Interviewer: A lone tryptophan sits among the hydrophobic side chains of this site, on an HTH arsR-type domain-containing protein from Sulfuracidifex tepidarius.

The target sequence is MTTSRWKVILTLFEEGDTNITKLSKKCSMRYDVLRSEIDFLEKKGIVEVISGESRAKVIRLNYSNPKVIILKDLIEEVKDIFE

The starting minibinder, 66 residues long, is MLSSKEVIEEAFIVAMEMIINEDKDAEEFREFIEELKENADLDERAERALDRMYEKLVAYIEAMKS

A model of the two together, with the target as the first chain:
């Protein structure tokens, strides 16, 4: 659970606006697990899921939320170690 | 024994969960960080990263008190 959530958040910071199919491939994550993580993150205000007339939903980070700002700041502190 | 990379990953995951779930127990995070340091031979960069992560988390928690 925690490893999955970390992968999703990191990938969203790297990719910007995306969709669930692309995100599933990037995270190497089953669709049902990813859908659950996205729903949770939307509920907590971390991501926005934008529906259009098409079936493709856009998934994006909510940069107006202080939680997203601090998460980005923490990622910047550790990214050199992950390289 | 955990590598520096594994320690930083674990610490980040915990901090991230605390932020997302609005867990304001900064002392619990400090204790977790100290346990990680005891169980790993961290290089200087990793130790500084843990300390900075804690500092930023505490500052965030203080900012969100009001």

How do they meet?

Designer: Mainly through the binder's first and third helices. All structures and outcomes here are computed by a model, so they are plausible but unmeasured. Each round edits the parent sequence, meaning the best binder so far.

Interviewer: The first round tries F to Y at position 12, N to L at position 21 and Y to F at position 60.

Designer: Predicted binding is weaker. Binder Y12 keeps target L74 and gains V78 but loses W6 and I75, perhaps because its hydroxyl suits that greasy patch poorly. Binder L21 settles against target F40, and F60 adds target K67.

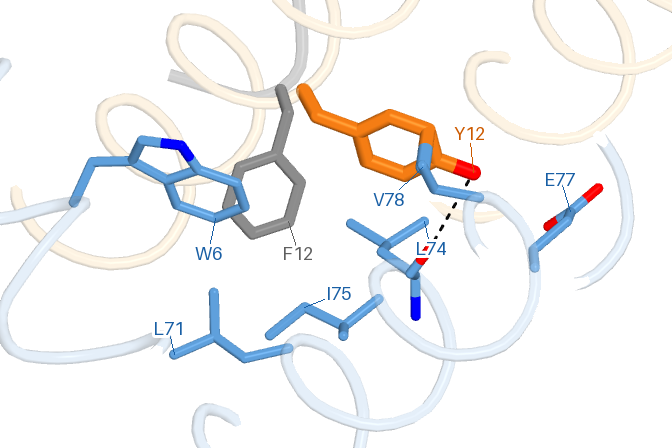
F to Y at position 12 near target W6, L74 and V78, with the old side chain gray, the new orange and the target blue. The close-ups each come from a single predicted structure, whose polar contacts are dashed; the description keeps to bonds found in a majority of the models.

Interviewer: What about I to W at position 8, I to N at position 20 and R to N at position 45?

Designer: Computed binding drops sharply, and the binder cannot be placed reliably. In the parent sequence, I8 lies against target V78, I81 and F82, and I20 against target F40, K44 and I46. Bulk at one end and polarity at the other may disrupt both patches.

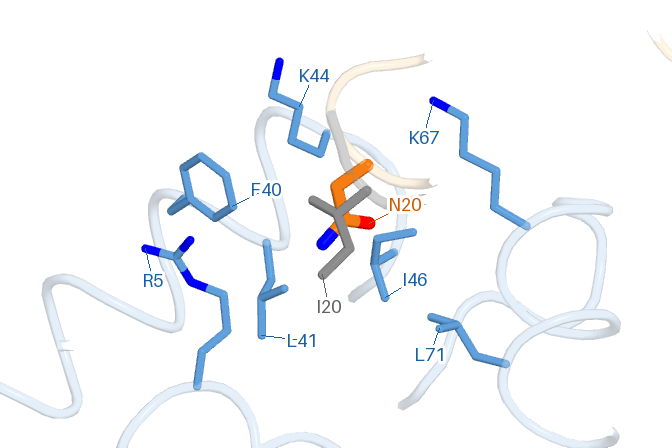
I to N at position 20, near target F40, K44 and I46.

Interviewer: E to F at position 22, R to M at position 45 and R to K at position 52?

Designer: Predicted affinity decreases greatly. Binder F22 cannot keep the salt bridge to target K67, K52 only grazes target E77, and M45 finds no stable partner. Losing the charge pair plausibly contributes.

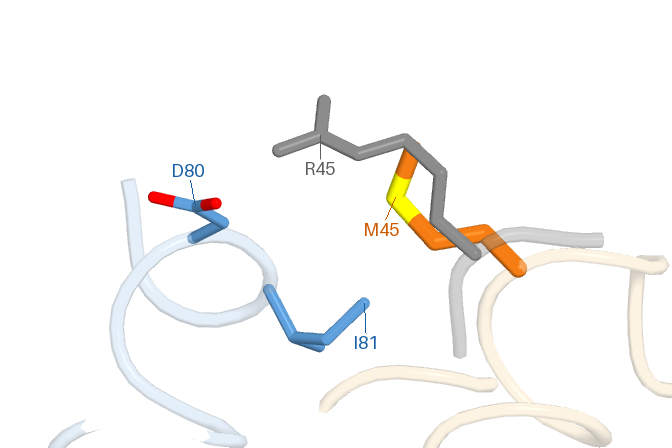
R to M at position 45, near target D80 and I81.

Interviewer: M to F at position 16, with I to Q at positions 19 and 20?

Designer: That is far inferior by the score. Binder F16 reaches target F40 and Q19 hydrogen-bonds to the target's K67 backbone, but Q19 loses target L71 and Q20 makes only glancing contact. Polar amides seem poor substitutes for these isoleucines.

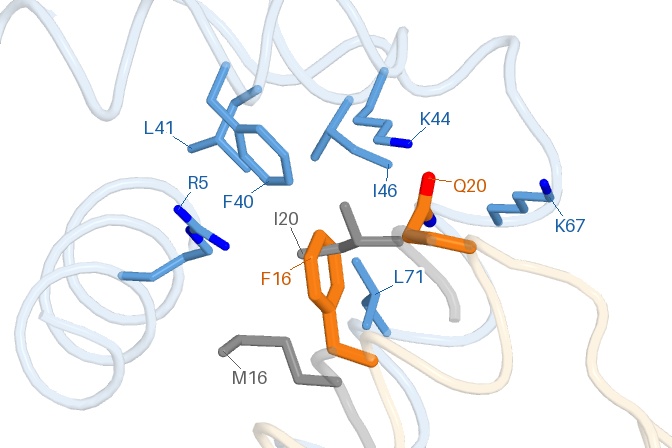
M to F at position 16 and I to Q at position 20, near target F40 and L71.

Interviewer: K to R at position 5, F to R at position 12 and I to Y at position 13?

Designer: Predicted binding is much weaker. Binder R5 still meets target F82 and Y13 hydrogen-bonds to target T2, but R12 loses target L74 and I75. A charge is probably costly on so hydrophobic a surface.

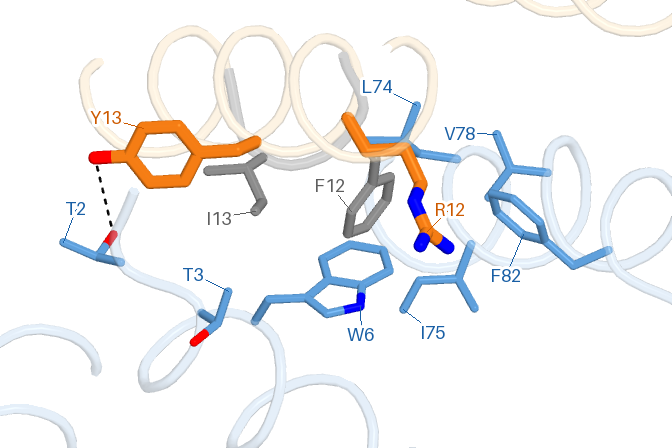
F to R at position 12 and I to Y at position 13, near target T2, W6 and L74.

Interviewer: E to Q at position 9, F to K at position 12 and K to E at position 56?

Designer: These are expected to reduce affinity greatly. Binder Q9 loses the hydrogen bond to target W6, and K12 leaves target L74 and I75. At binder position 56, a salt bridge with target E77 becomes a pair of negative charges, which likely repel.

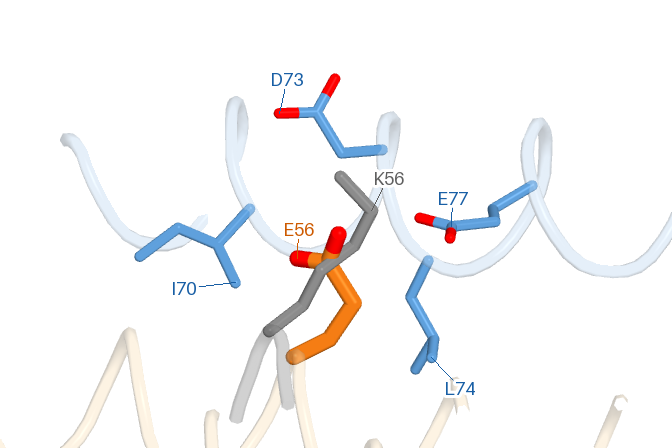
K to E at position 56, near target D73 and E77.

Interviewer: E to Y at position 9, N to Y at position 21 and Y to F at position 60?

Designer: Computed binding goes down. Binder Y21 gains a hydrogen bond to target R5 and F60 touches target K67, but Y9 gives up both packing and hydrogen bonding with target W6, which may outweigh those gains.

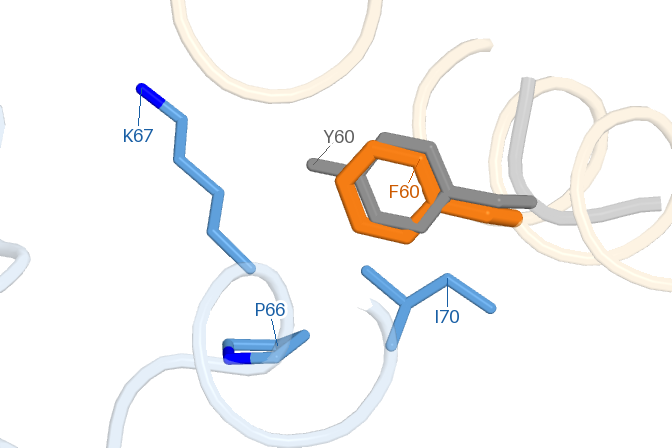
Y to F at position 60, near target P66, K67 and I70.

Interviewer: I to V at position 8, F to L at position 12 and R to K at position 45?

Designer: Predicted affinity increases, and all three edits enter the parent sequence. Binder V8 retains target V78 and I81, while L12 retains target W6 and L74. Binder K45 now rests on target D80 and I81 and hydrogen-bonds to the D80 backbone. Smaller side chains may seat the first helix better, though no edit is isolated.

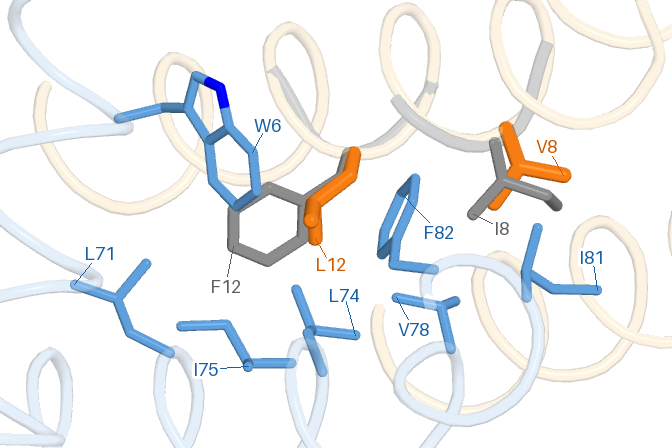
F to L at position 12 and I to V at position 8, near target W6, L74 and V78.

Interviewer: K to E at position 5, M to A at position 16 and E to D at position 22?

Designer: Predicted binding is much stronger, so this becomes the parent sequence. Binder A16 touches only target W6, where methionine also reached L71 and I75, but binder I20 and L12 pick up those two, respectively. Less bulk may let these neighbours settle in. Binder E5 shifts from target I81 to F82, and D22 keeps the bridge to target K67.

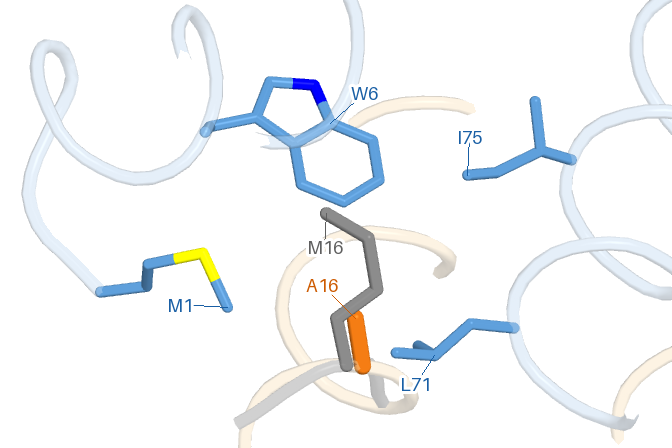
M to A at position 16, near target W6, L71 and I75.

Interviewer: V to I at position 8, D to E at position 22 and Y to F at position 60?

Designer: The result is inferior by the score. Binder I8 adds target I81, and E22 and F60 both lean on target K67, while binder L12 loses target V78. The contacts, mostly gains, do not readily explain the decline.

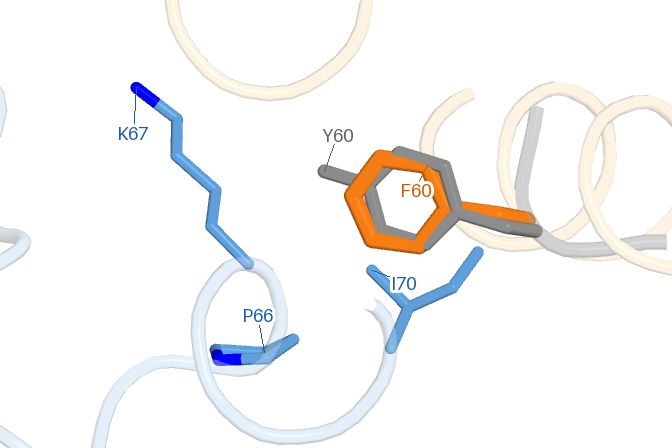
Y to F at position 60, beside target P66, K67 and I70.

Interviewer: A to I at position 46, R to H at position 52 and K to Y at position 56?

Designer: Computed binding goes down steeply. Binder I46 reaches target F82 and H52 hydrogen-bonds to target E77, but the salt bridges to target D73 and E77 disappear. This acidic patch appears to prefer positive partners.

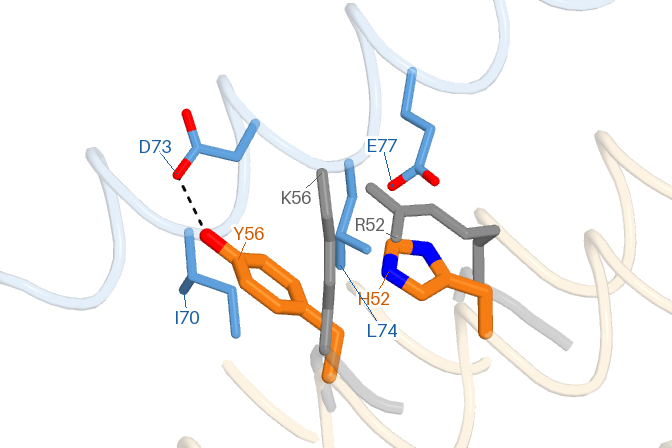
K to Y at position 56 and R to H at position 52, near target D73 and E77.

Interviewer: E to D at position 5, A to L at position 16 and Y to E at position 60?

Designer: A large decrease in predicted affinity follows. Binder L16 touches more of the target, yet V8 loses target V78 and L12 loses target I75, as though the helix were wedged away. Binder E60 also brings negative charge near target D73, so the cause may be shared.

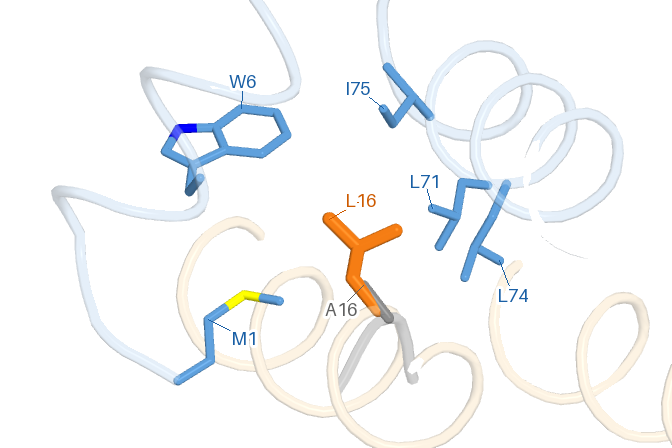
A to L at position 16, near target W6, L71 and I75.

Interviewer: I to Y at positions 19 and 20, with A to M at position 49?

Designer: Predicted binding is far weaker, with no trustworthy arrangement of the complex. The binder's two isoleucines had fitted against target L71, and A49 against target I81. The larger replacements may not fit.

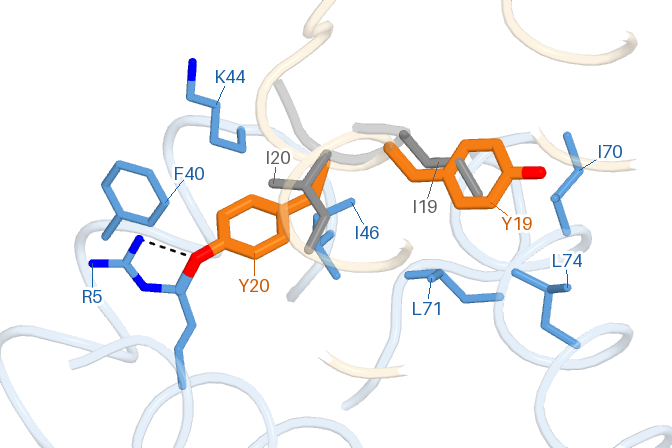
I to Y at positions 19 and 20, near target F40, I70 and L71.

Interviewer: L to M at position 12, R to V at position 52 and M to F at position 64?

Designer: This round is expected to reduce affinity. Binder M12 keeps leucine's partners and F64 adds target I70. Binder V52 trades the salt bridge with target E77 for contact with I81, a plausible source of the loss.

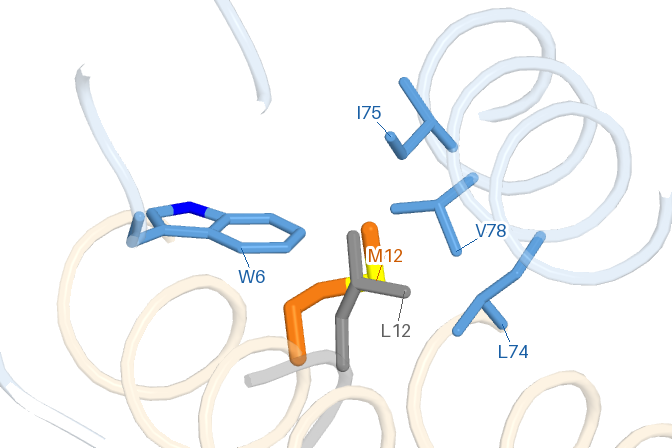
L to M at position 12, near target W6, L74, I75 and V78.

Interviewer: E to F at position 5, N to Y at position 21 and R to I at position 48?

Designer: Computed binding is about the same, so the parent sequence stays. Binder F5 adds target V78, Y21 lies against target F40 and K44, and position 48 still only brushes target I81. Binder I20 loses target L71, possibly offsetting the gains.

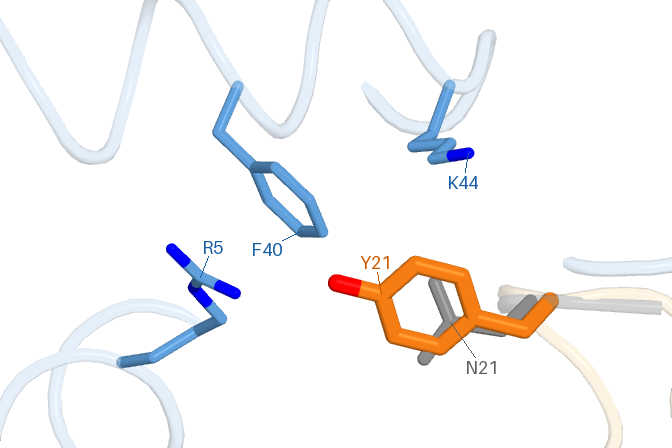
N to Y at position 21, near target R5, F40 and K44.

Interviewer: A to G at position 16, I to L at position 20 and D to E at position 22?

Designer: Predicted affinity decreases sharply. Binder G16 hardly reaches target W6, and L20 loses target F40, L71 and the hydrogen bond with K67, although E22 keeps its salt bridge. Glycine may loosen the helix, and leucine's different branching may fit poorly.

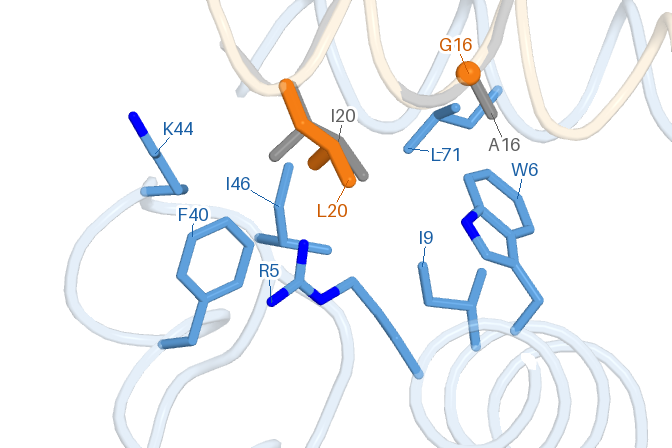
I to L at position 20 and A to G at position 16, near target W6, F40 and I46.

Interviewer: V to I at position 8, L to F at position 12 and A to M at position 16?

Designer: By the score, this is far inferior. The restored starting residues regain contacts, including binder M16 with target R5 and I9, but F12 loses target V78 and I19 loses target L71. This supports the smaller trio as a group, without singling out a member.

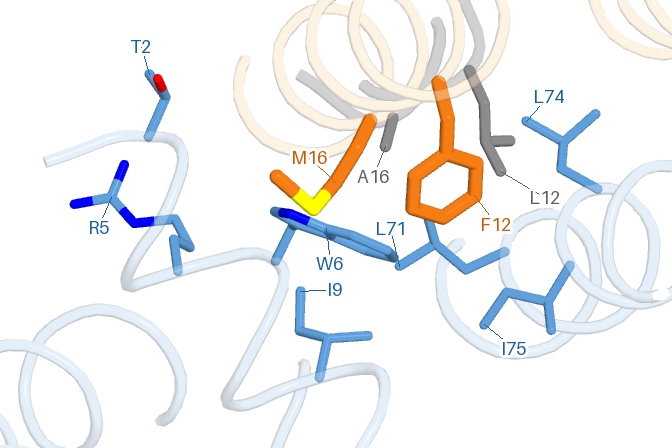
L to F at position 12 and A to M at position 16, near target W6, I9 and L71.

Interviewer: I to A at position 13, R to W at position 48 and A to I at position 49?

Designer: Predicted affinity is essentially unchanged, and the edits are not kept. Binder A13 loses target M1 but holds W6, W48 rests on target I81, and I49 adds target E77. These positions may be tolerant, or the effects may cancel.

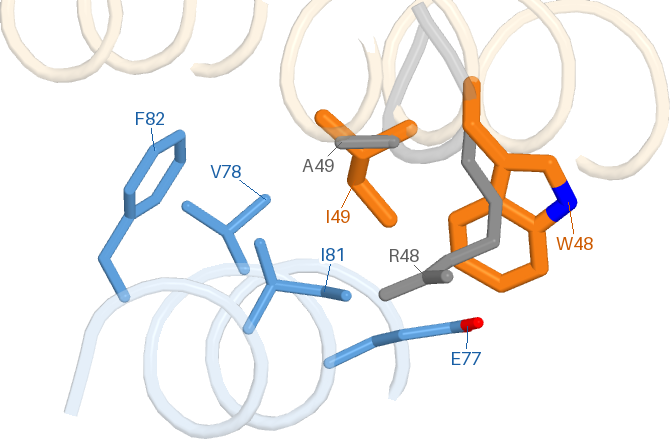
A to I at position 49 and R to W at position 48, near target E77 and I81.

Interviewer: E to F at position 5, E to T at position 9 and I to Q at position 19?

Designer: Computed binding falls a long way, and the binder's placement becomes uncertain. Binder F5 appeared in a neutral round, so suspicion falls on replacing E9, which hydrogen-bonded to target W6, and I19, which lay against target K67, I70 and L71.

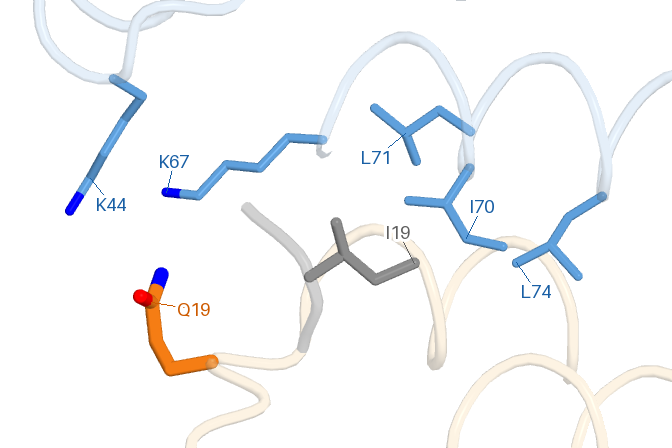
I to Q at position 19, overlaid on the parent sequence's pose, near target K67, I70 and L71.

Interviewer: Which design is best overall?

Designer: The one from round nine: MLSSEEVVEEALIVAAEMIINDDKDAEEFREFIEELKENADLDEKAERALDRMYEKLVAYIEAMKS

It carries K to E at position 5, I to V at position 8, F to L at position 12, M to A at position 16, E to D at position 22 and R to K at position 45. Its predicted binding is much stronger than the starting design's, and its interface is modelled with confidence.

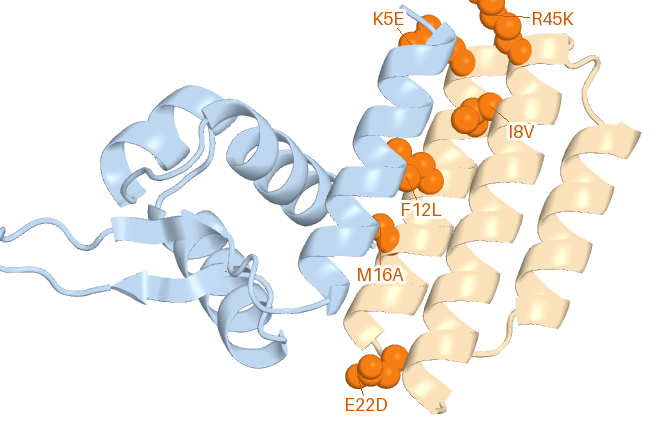
The whole final complex, with the target pale blue, the binder pale orange and side chains that differ from the start as orange spheres.

Interviewer: What does this target want from a binder?

Designer: The predictions favor a compact hydrophobic face, with binder V8, L12 and A16 against target W6, L74, I75 and V78, and binder I19 and I20 covering target F40, I46, I70 and L71. Around it, they favor binder E9 hydrogen-bonding to target W6, an acid at position 22 for target K67, positive charges at 52 and 56 for target D73 and E77, and tyrosine at 60 against target P66 and I70.

Since edits came in groups, each preference is an inference. The predictions argue against charged or aromatic residues at binder position 12, bulk or glycine at 16, polar or aromatic residues at 19 and 20, and acids facing the target's acidic patch. They favor a good fit over simply touching more of the target.